# Side-chain swaps in a minibinder against an enzyme related to lactoylglutathione lyase

Our target was an enzyme related to lactoylglutathione lyase: MTRRSGSQRASGPPGDAALPASPAGKMAGMERVLGIGGYFLRAADPAALSAWYRDRLGLDADENGLWRQEAGPTVFATFESGTDYFGSRTQRTMLNFRVRDLDAMLAQLRARGADVAEETQDMEGVGRFGWVTDPEGNRIELWQPA

Our starting point was this 87-residue minibinder: DDELEELEEEITYMLMGIFKFFPSRGYKVEVLNLEINGKEVRIYIFFNEDGEVWFAVVVRDGDEITLEFLDLEDFLEYIEELAEEEQ

This is the structural model for those sequences.
């Protein structure tokens, strides 16, 4: 049988929950992470870097650092250590921010003097990508989903 | 309508994850759009110079949309199954 994803598979009852518990027991209740609770950057000037993210990217964290982002899934992926996709090989992680309108965001960033990459990427069914580098050298990916 | 939009969003995010995995490992990608037995089929082909190949196949049939991630053998079986489906 071919596996399918999508709502036509969701019409059945949830698997299992009302049935007898699995006999193994010790797998039940296994701890797991629940989501990303925070992301932290090392910076030579943390106040200036935080202001840049707020002022250039619209990352509207409140005065205590709480950012209430728009809901949605988060993609977690690993890259080979030899990649240059993060710009510098010394950058070990890269943030990908969703944007509504990539061209408008990139134009806005350029107008305000940000280090915006010339290239963009368009992948049918995935969306459009662009890149900006923050004042401390961290490459950031901006994604307009398809 | 809104349910289909949510399915399409989920598939977009799944494809974004797949898309990030392969180019970072030296694969190139090509995209094909075709129709098989009245279903819209989009095929992402990931390949490298060593001859390794992988496929992401999105099939839309009215309000149903699916994504399969397949090696060559499974891809050939899947395409044959799509071509052999009855109305």
């Amino acid at each position: 049988m071919t596996r399918r994803s999508g709502s036509q598979r969701a019409s059945g009852p949830p698997g299992d929950a009302a049935l007898p518990a699995s006999p193994a027991g010790k797998m039940a209740g296994m701890e797991r992470v629940l989501g990303i609770g925070g992301y932290f950057l090392r910076a030579a000037d943390p106040a200036a870097l935080s202001a840049w993210y707020r002022d250039r990217l619209g990352l509207d964290a409140d005065e205590n650092g709480l950012w209430r982002q728009e809901a949605g899934p988060t993609v977690f992926a690993t890259f080979e250590s030899g990649t240059d996709y993060f710009g510098s090989r010394t950058q070990r992680t890269m943030l990908n921010f969703r944007v509504r309108d990539l061209d408008a965001m990139l134009a806005q960033l350029r107008a305000r003097g940000a280090d915006v990459a010339e290239e963009t990427q368009d992948m049918e069914g995935v969306g459009r990508f662009g890149w900006v580098t923050d004042p401390e050298g961290n490459r950031i990916e901006l994604w307009q989903p398809a | 309508d809104d349910e289909l939009e949510e399915l399409e969003e989920e598939i977009t995010y799944m494809l974004m994850g797949i898309f990030k995995f392969f180019p970072s490992r030296g694969y190139k990608v090509e995209v094909l759009n075709l129709e098989i037995n009245g279903k819209e089929v989009r095929i992402y082909i990931f390949f490298n110079e060593d001859g390794e190949v992988w496929f992401a196949v999105v099939v839309r049939d009215g309000d149903e949309i699916t994504l399969e991630f397949l090696d060559l053998e499974d891809f050939l079986e899947y395409i044959e199954e799509l071509a052999e489906e009855e109305q």

The site lay across the target's strands and adjoining loops. It offered nonpolar side chains, including Val75, Met123, Val126, Phe129 and Trp143, alongside the charges of Glu80, Arg98, Glu124 and Glu141. The binder laid its first helix across this surface, while its strands met the loop carrying Met123 and Glu124.

Every structure and binding outcome here was computed, not measured. At each step, a script made one or two swaps in the incumbent, the best binder so far.

## Lys20 to Met

With Lys20 changed to Met, the binder was predicted to perform worse than the incumbent. This first-helix lysine had rested against the target's Phe79, Tyr85 and Phe129, hydrogen bonding to Tyr85 and forming a salt bridge with Glu141. Methionine still met Phe79 and Tyr85 but made neither polar bond, which suggested that the charged tip mattered. Binder Arg25 also lost its salt bridge to target Glu80.

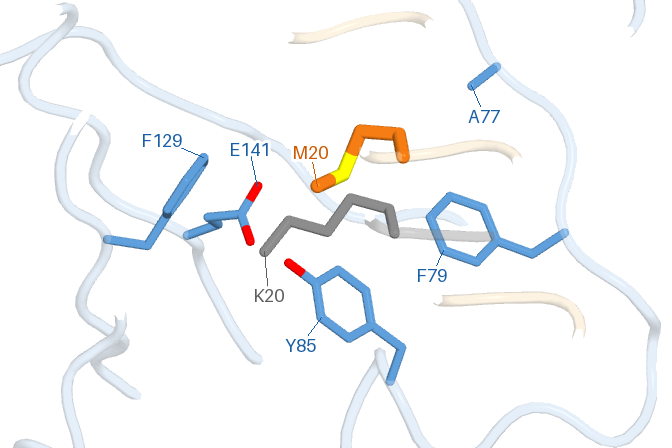
Lys20 to Met, with the old side chain in gray, the new in orange, and target residues including Phe79, Tyr85 and Glu141 in blue. These views use one predicted model apiece and draw its polar contacts as dashes; the text follows the consensus of the predictions, so the two can differ.

## Glu64 to Ser

Swapping Glu64 to Ser was expected to leave binding as it was. Neither side chain held a lasting contact from this spot on the fourth strand. The pose shifted and binder Arg25 gained a hydrogen bond to target Thr78, without evident benefit.

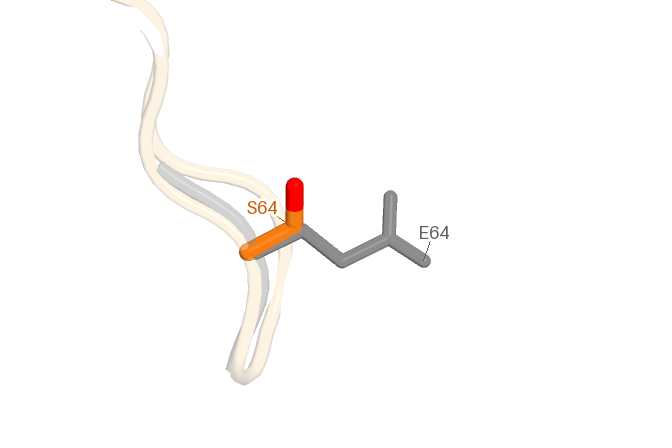
Glu64 to Ser, with the old binder laid onto the new pose and no target residue near enough to draw.

## Leu7 to Glu and Ser24 to Gly

Changing Leu7 to Glu and Ser24 to Gly gave a far weaker predicted binder than the incumbent. Both sat in the first helix, where Leu7 had no regular partner and Ser24 leaned on target Phe79. The variant could not be placed reliably, so its contacts could not tell us which swap was responsible.

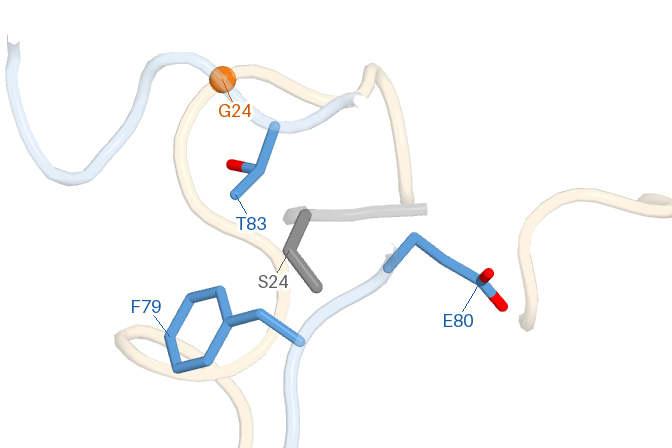
Ser24 to Gly, laid onto the earlier pose beside target Phe79, Glu80 and Thr83.

## Tyr44 to Phe

The binder bearing Tyr44 to Phe was modelled as engaging the target less tightly. From the second strand, tyrosine had lain against target Met123 and Glu124 and hydrogen bonded to the Glu124 backbone. Phenylalanine only grazed Glu124, so the missing hydroxyl had probably helped hold the ring against that loop.

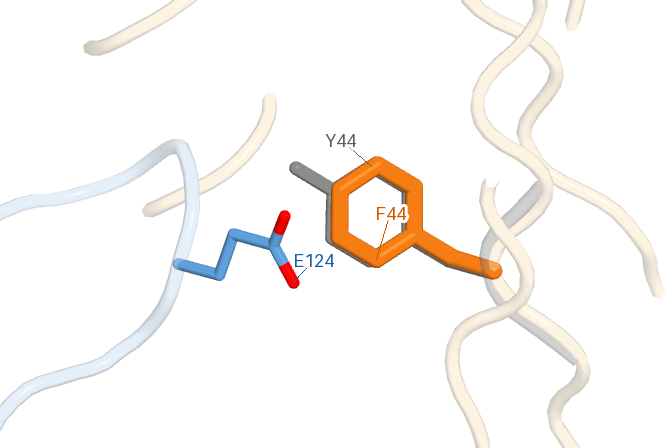
Tyr44 to Phe beside target Glu124, with the old binder laid onto the new pose.

## Gly17 to Ala

After Gly17 to Ala, predicted affinity seemed about the same. Both residues merely brushed target Val75 from the first helix. Binder Phe21 picked up a contact with target Pro14, but the incumbent stayed.

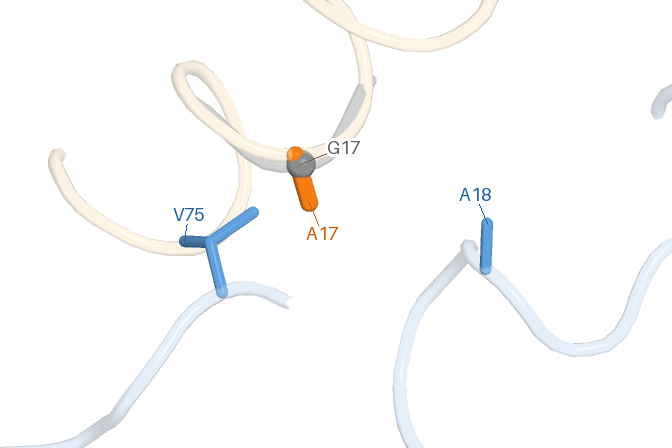
Gly17 to Ala near target Ala18 and Val75, with the old binder laid onto the new pose.

## Leu7 to Glu

Leu7 to Glu was then tried alone, and its computed binding was judged roughly equivalent to the incumbent's. Neither residue held on to the target. The earlier large loss therefore seemed to involve Gly24 in that sequence, either by itself or together with Glu7.

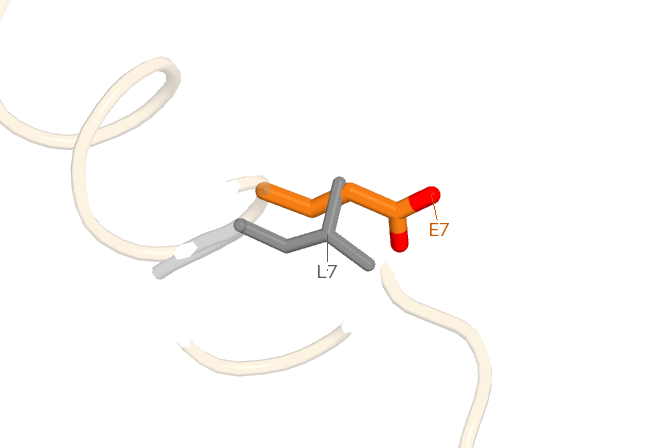
Leu7 to Glu, superimposed in the new pose, with no target residue within drawing range.

## Tyr78 to Gln

The Tyr78 to Gln variant was predicted to perform on par with the incumbent. This second-helix position had no stable target contact before or after, which probably explained its tolerance. Binder Arg25 again gained a hydrogen bond to target Thr78.

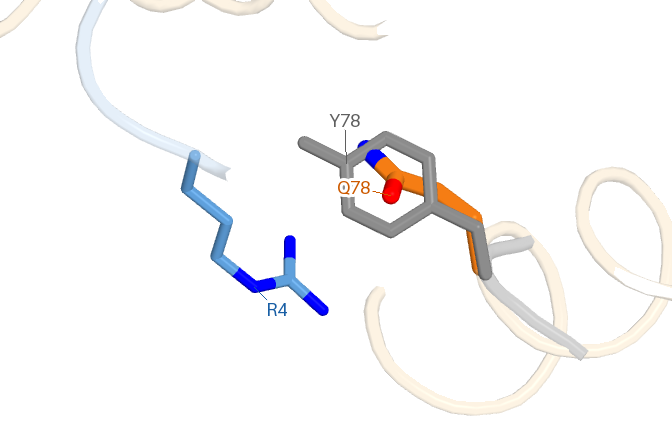
Tyr78 to Gln, superimposed in the new pose near target Arg4.

## Arg25 to Lys

Arg25 to Lys was expected to weaken binding. The first-helix arginine had hydrogen bonded to the backbone of target Thr78 and formed a salt bridge with Glu80. Lysine kept the charge but sustained neither contact, perhaps because it lacked arginine's reach and broad hydrogen-bonding head.

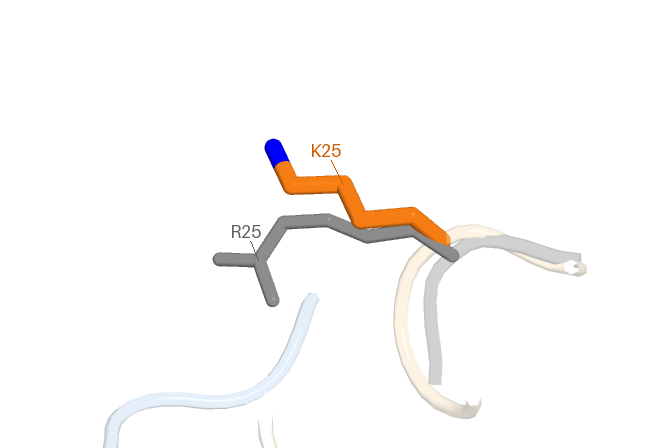
Arg25 to Lys, superimposed in the new pose, with no target residue close enough to show.

## Tyr44 to Lys

Tyr44 to Lys made a far weaker binder in the prediction. We might have expected a positive charge to suit target Glu124, but no trustworthy pose emerged. Plausibly, a flexible lysine could replace neither tyrosine's packing against that loop nor its bond to the backbone.

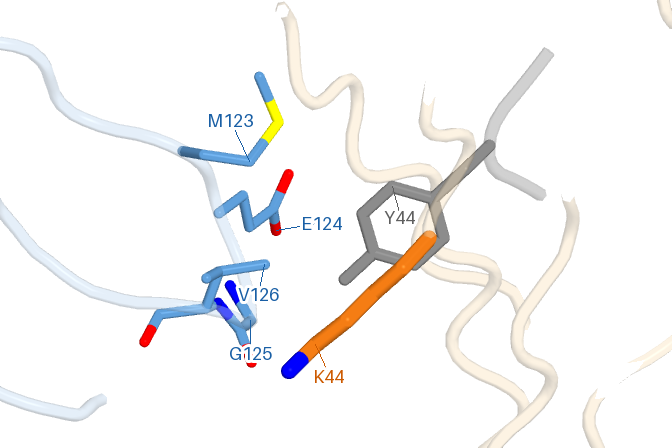
Tyr44 to Lys, laid onto the earlier pose beside target Met123, Glu124, Gly125 and Val126.

## Lys20 to Arg and Phe21 to Trp

With Lys20 to Arg and Phe21 to Trp, the modelled binder engaged less tightly than the incumbent. Arginine preserved lysine's contacts, including the bonds to target Tyr85 and Glu141. Next door, Phe21 had skimmed target Thr78, whereas tryptophan settled against Pro13. These contacts did not explain the loss, and neither swap could be singled out.

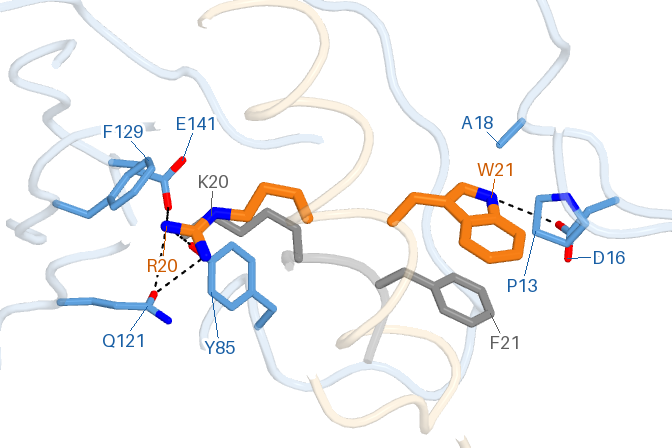
Lys20 to Arg and Phe21 to Trp, with target residues including Pro13, Tyr85, Phe129 and Glu141.

## Lys20 to Phe

For Lys20 to Phe, predicted affinity appeared far lower, and the pose was uncertain. Although the target's Phe79, Tyr85 and Phe129 offered aromatic company, a rigid, uncharged ring could not reproduce lysine's bonds to Tyr85 and Glu141. As with methionine, nonpolar bulk was apparently no substitute.

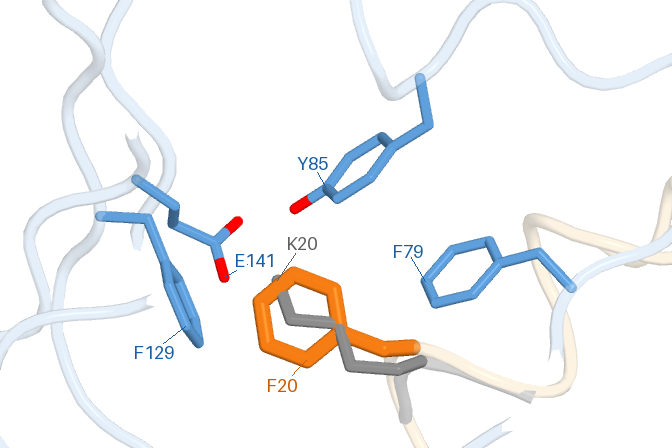
Lys20 to Phe, laid onto the earlier pose among target Phe79, Tyr85, Phe129 and Glu141.

## Pro23 to Lys

Pro23 to Lys was compared with the incumbent, still the starting design, and its predicted binding was judged better. Proline had made no lasting contact, while lysine lay against target Tyr85. That packing may have helped, as may removing a residue that tends to strain helices. This variant became the incumbent.

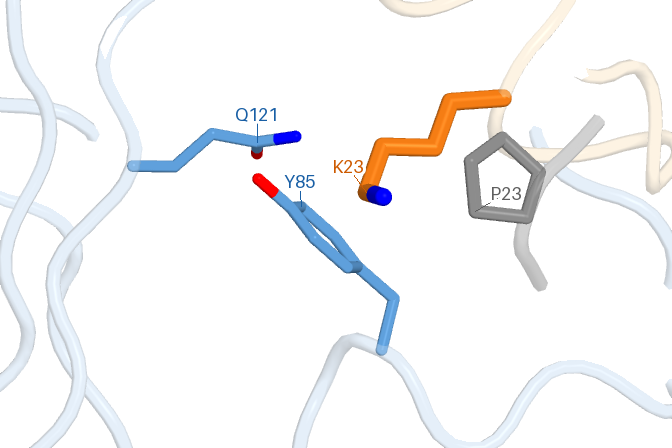
Pro23 to Lys beside target Tyr85 and Gln121.

## Gly17 to Ala and Phe19 to Tyr

The variant combining Gly17 to Ala with Phe19 to Tyr was predicted to outperform the incumbent. Alanine now sat against target Val75, which glycine had only brushed. The first-helix ring at 19 kept target Met123 and Phe129 and exchanged packing with Gln121 for Val126. As the pose shifted, binder Thr12 reached target Ala146, and binder Phe69 left target Leu19.

Alanine alone had been neutral in the starting sequence, hinting at a role for tyrosine, but tyrosine had not been isolated. Both swaps were carried forward.

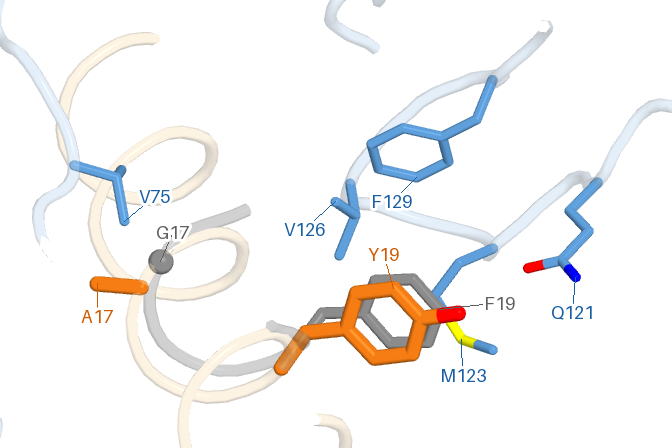
Gly17 to Ala and Phe19 to Tyr, with target Val75, Gln121, Met123, Val126 and Phe129.

## Tyr13 to His and Met16 to Ala

Together, Tyr13 to His and Met16 to Ala were expected to weaken binding. Histidine retained the target's Pro73 and Trp143 but lost tyrosine's packing and hydrogen bond with Arg98. Methionine had spanned target Val75, Val126, Phe129 and Trp143, whereas alanine reached only Trp143. The pose shifted too. Shrinking these first-helix residues probably left the surface poorly covered, though their shares of the loss were unknown.

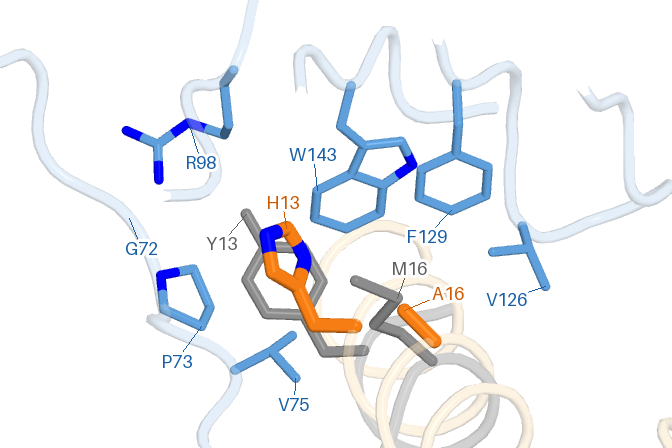
Tyr13 to His and Met16 to Ala, with target residues including Pro73, Val75, Arg98 and Trp143.

## Tyr78 to Leu

The Tyr78 to Leu variant was essentially no different from the incumbent in predicted binding. Tyrosine had lacked a regular partner, and leucine only grazed target Arg9. Like glutamine before it, leucine was tolerated but not kept.

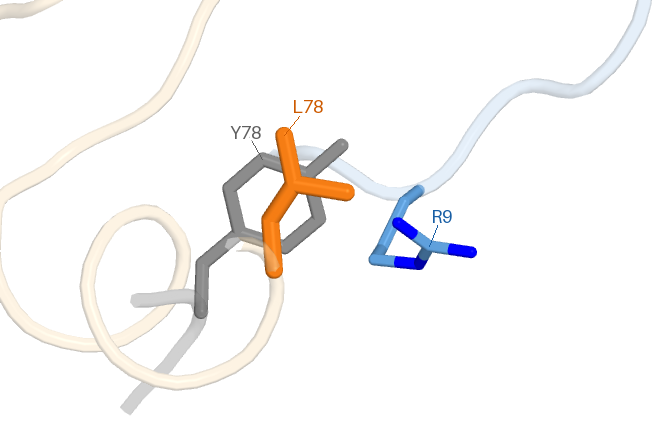
Tyr78 to Leu near target Arg9.

## Arg25 to Met and Glu64 to Ile

The binder bearing Arg25 to Met and Glu64 to Ile was predicted to engage far less tightly. In this incumbent, Arg25 only skimmed target Thr78 and Glu64 had no persistent contact. Neither replacement found a partner. Binder Ala17 lost target Val75, while binder Phe22 gained target Pro13.

Such modest changes did not explain so large a drop. The earlier single swaps made losing arginine the likelier cause, without clearing isoleucine.

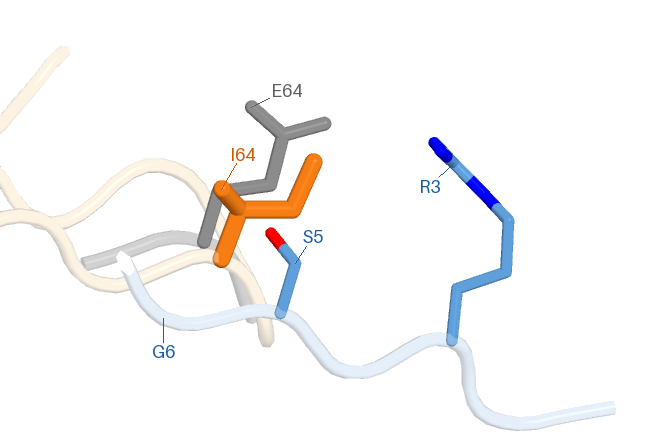
Glu64 to Ile near target Arg3, Ser5 and Gly6.

## Ser24 to Gly

With Ser24 to Gly alone, computed affinity appeared far higher, and the variant became the incumbent. Serine had touched target Phe79 and hydrogen bonded to the Thr78 backbone. Glycine instead made a backbone-to-backbone hydrogen bond with target Glu80. Meanwhile, binder Lys23 gained packing against target Phe79, and binder Arg25 a hydrogen bond to target Thr78.

Glycine's small size and flexibility may have let this stretch fit the loop more closely. Recall that it had fared very badly alongside Glu7, before Ala17, Tyr19 and Lys23 arrived. Its value apparently depended on context, perhaps on the neighbouring proline being gone.

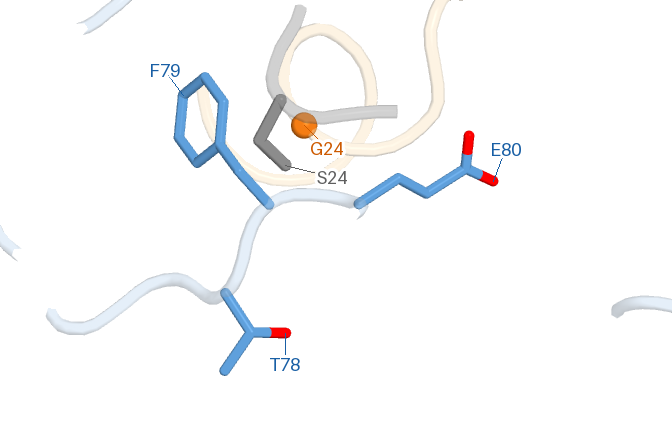
Ser24 to Gly beside target Thr78, Phe79 and Glu80.

## Leu72 to Ile

When Leu72 to Ile was set against the incumbent, its predicted binding was judged about equal. The pose moved, but neither residue made a sustained target contact from the second helix, and the swap was not kept.

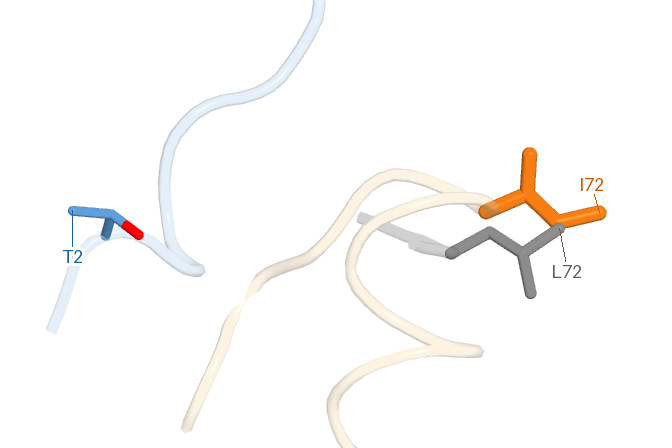
Leu72 to Ile near target Thr2.

## Ile18 to Glu and Tyr44 to Gln

The variant with Ile18 to Glu and Tyr44 to Gln was predicted to perform worse than the incumbent. Ile18 had made no lasting contact from the first helix, and glutamate just brushed target Pro13 and Pro14. Glutamine kept the hydrogen bond to the target's Glu124 backbone, but its packing moved from Glu124 to Met123.

In the shifted pose, binder Val31 met target Glu124, binder Arg42 lost its salt bridge to that residue, and binder Thr12 left target Ala146. Either swap could have driven the rearrangement.

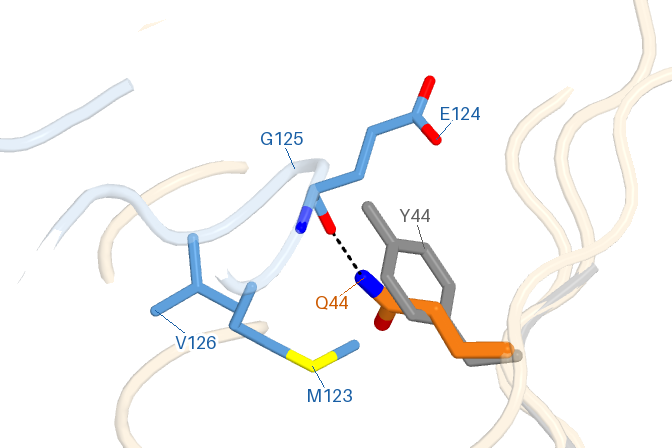
Tyr44 to Gln, superimposed in the new pose beside target Met123, Glu124, Gly125 and Val126.

## The swaps carried forward

The best design overall carried Gly17 to Ala, Phe19 to Tyr, Pro23 to Lys and Ser24 to Gly: DDELEELEEEITYMLMAIYKFFKGRGYKVEVLNLEINGKEVRIYIFFNEDGEVWFAVVVRDGDEITLEFLDLEDFLEYIEELAEEEQ

Its predicted binding was far better than the starting design's, and its interface was modelled with confidence.

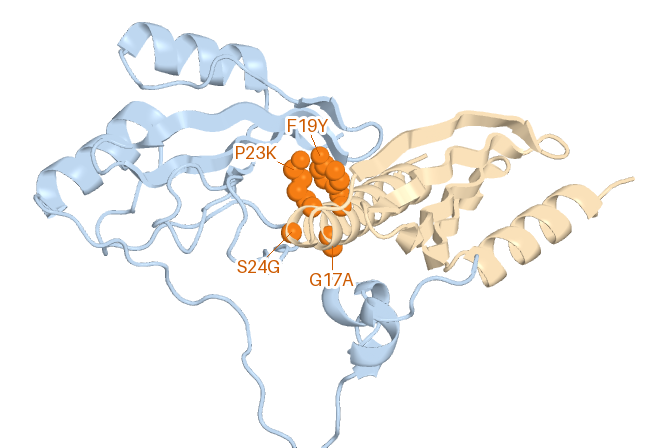
The whole final complex, with the target pale blue, the binder pale orange, and side chains that differ from the start as orange spheres.

So what did this target want? The predictions favored a first helix that covered its nonpolar surface, with binder Tyr13 against target Arg98 and Trp143, and binder Met16 reaching target Val75, Val126 and Phe129. They favored a small Ala17 together with an aromatic Tyr19, which in the final model also hydrogen bonded to target Gln121.

Around that core, they favored specific partners: binder Lys20 for target Tyr85 and Glu141, binder Arg25 for target Thr78, and the ring and hydroxyl of binder Tyr44 for target Glu124. Binder Lys23 suited the target's Phe79 and Tyr85, and with the other retained swaps present, binder Gly24 suited the backbone of target Glu80.

Single swaps at binder positions 7, 64, 72 and 78 offered little. The predictions argued against nonpolar replacements for Lys20, against shrinking Tyr13 and Met16 together, and against assuming that a close relative, such as lysine for Arg25 or phenylalanine for Tyr44, would do the same job.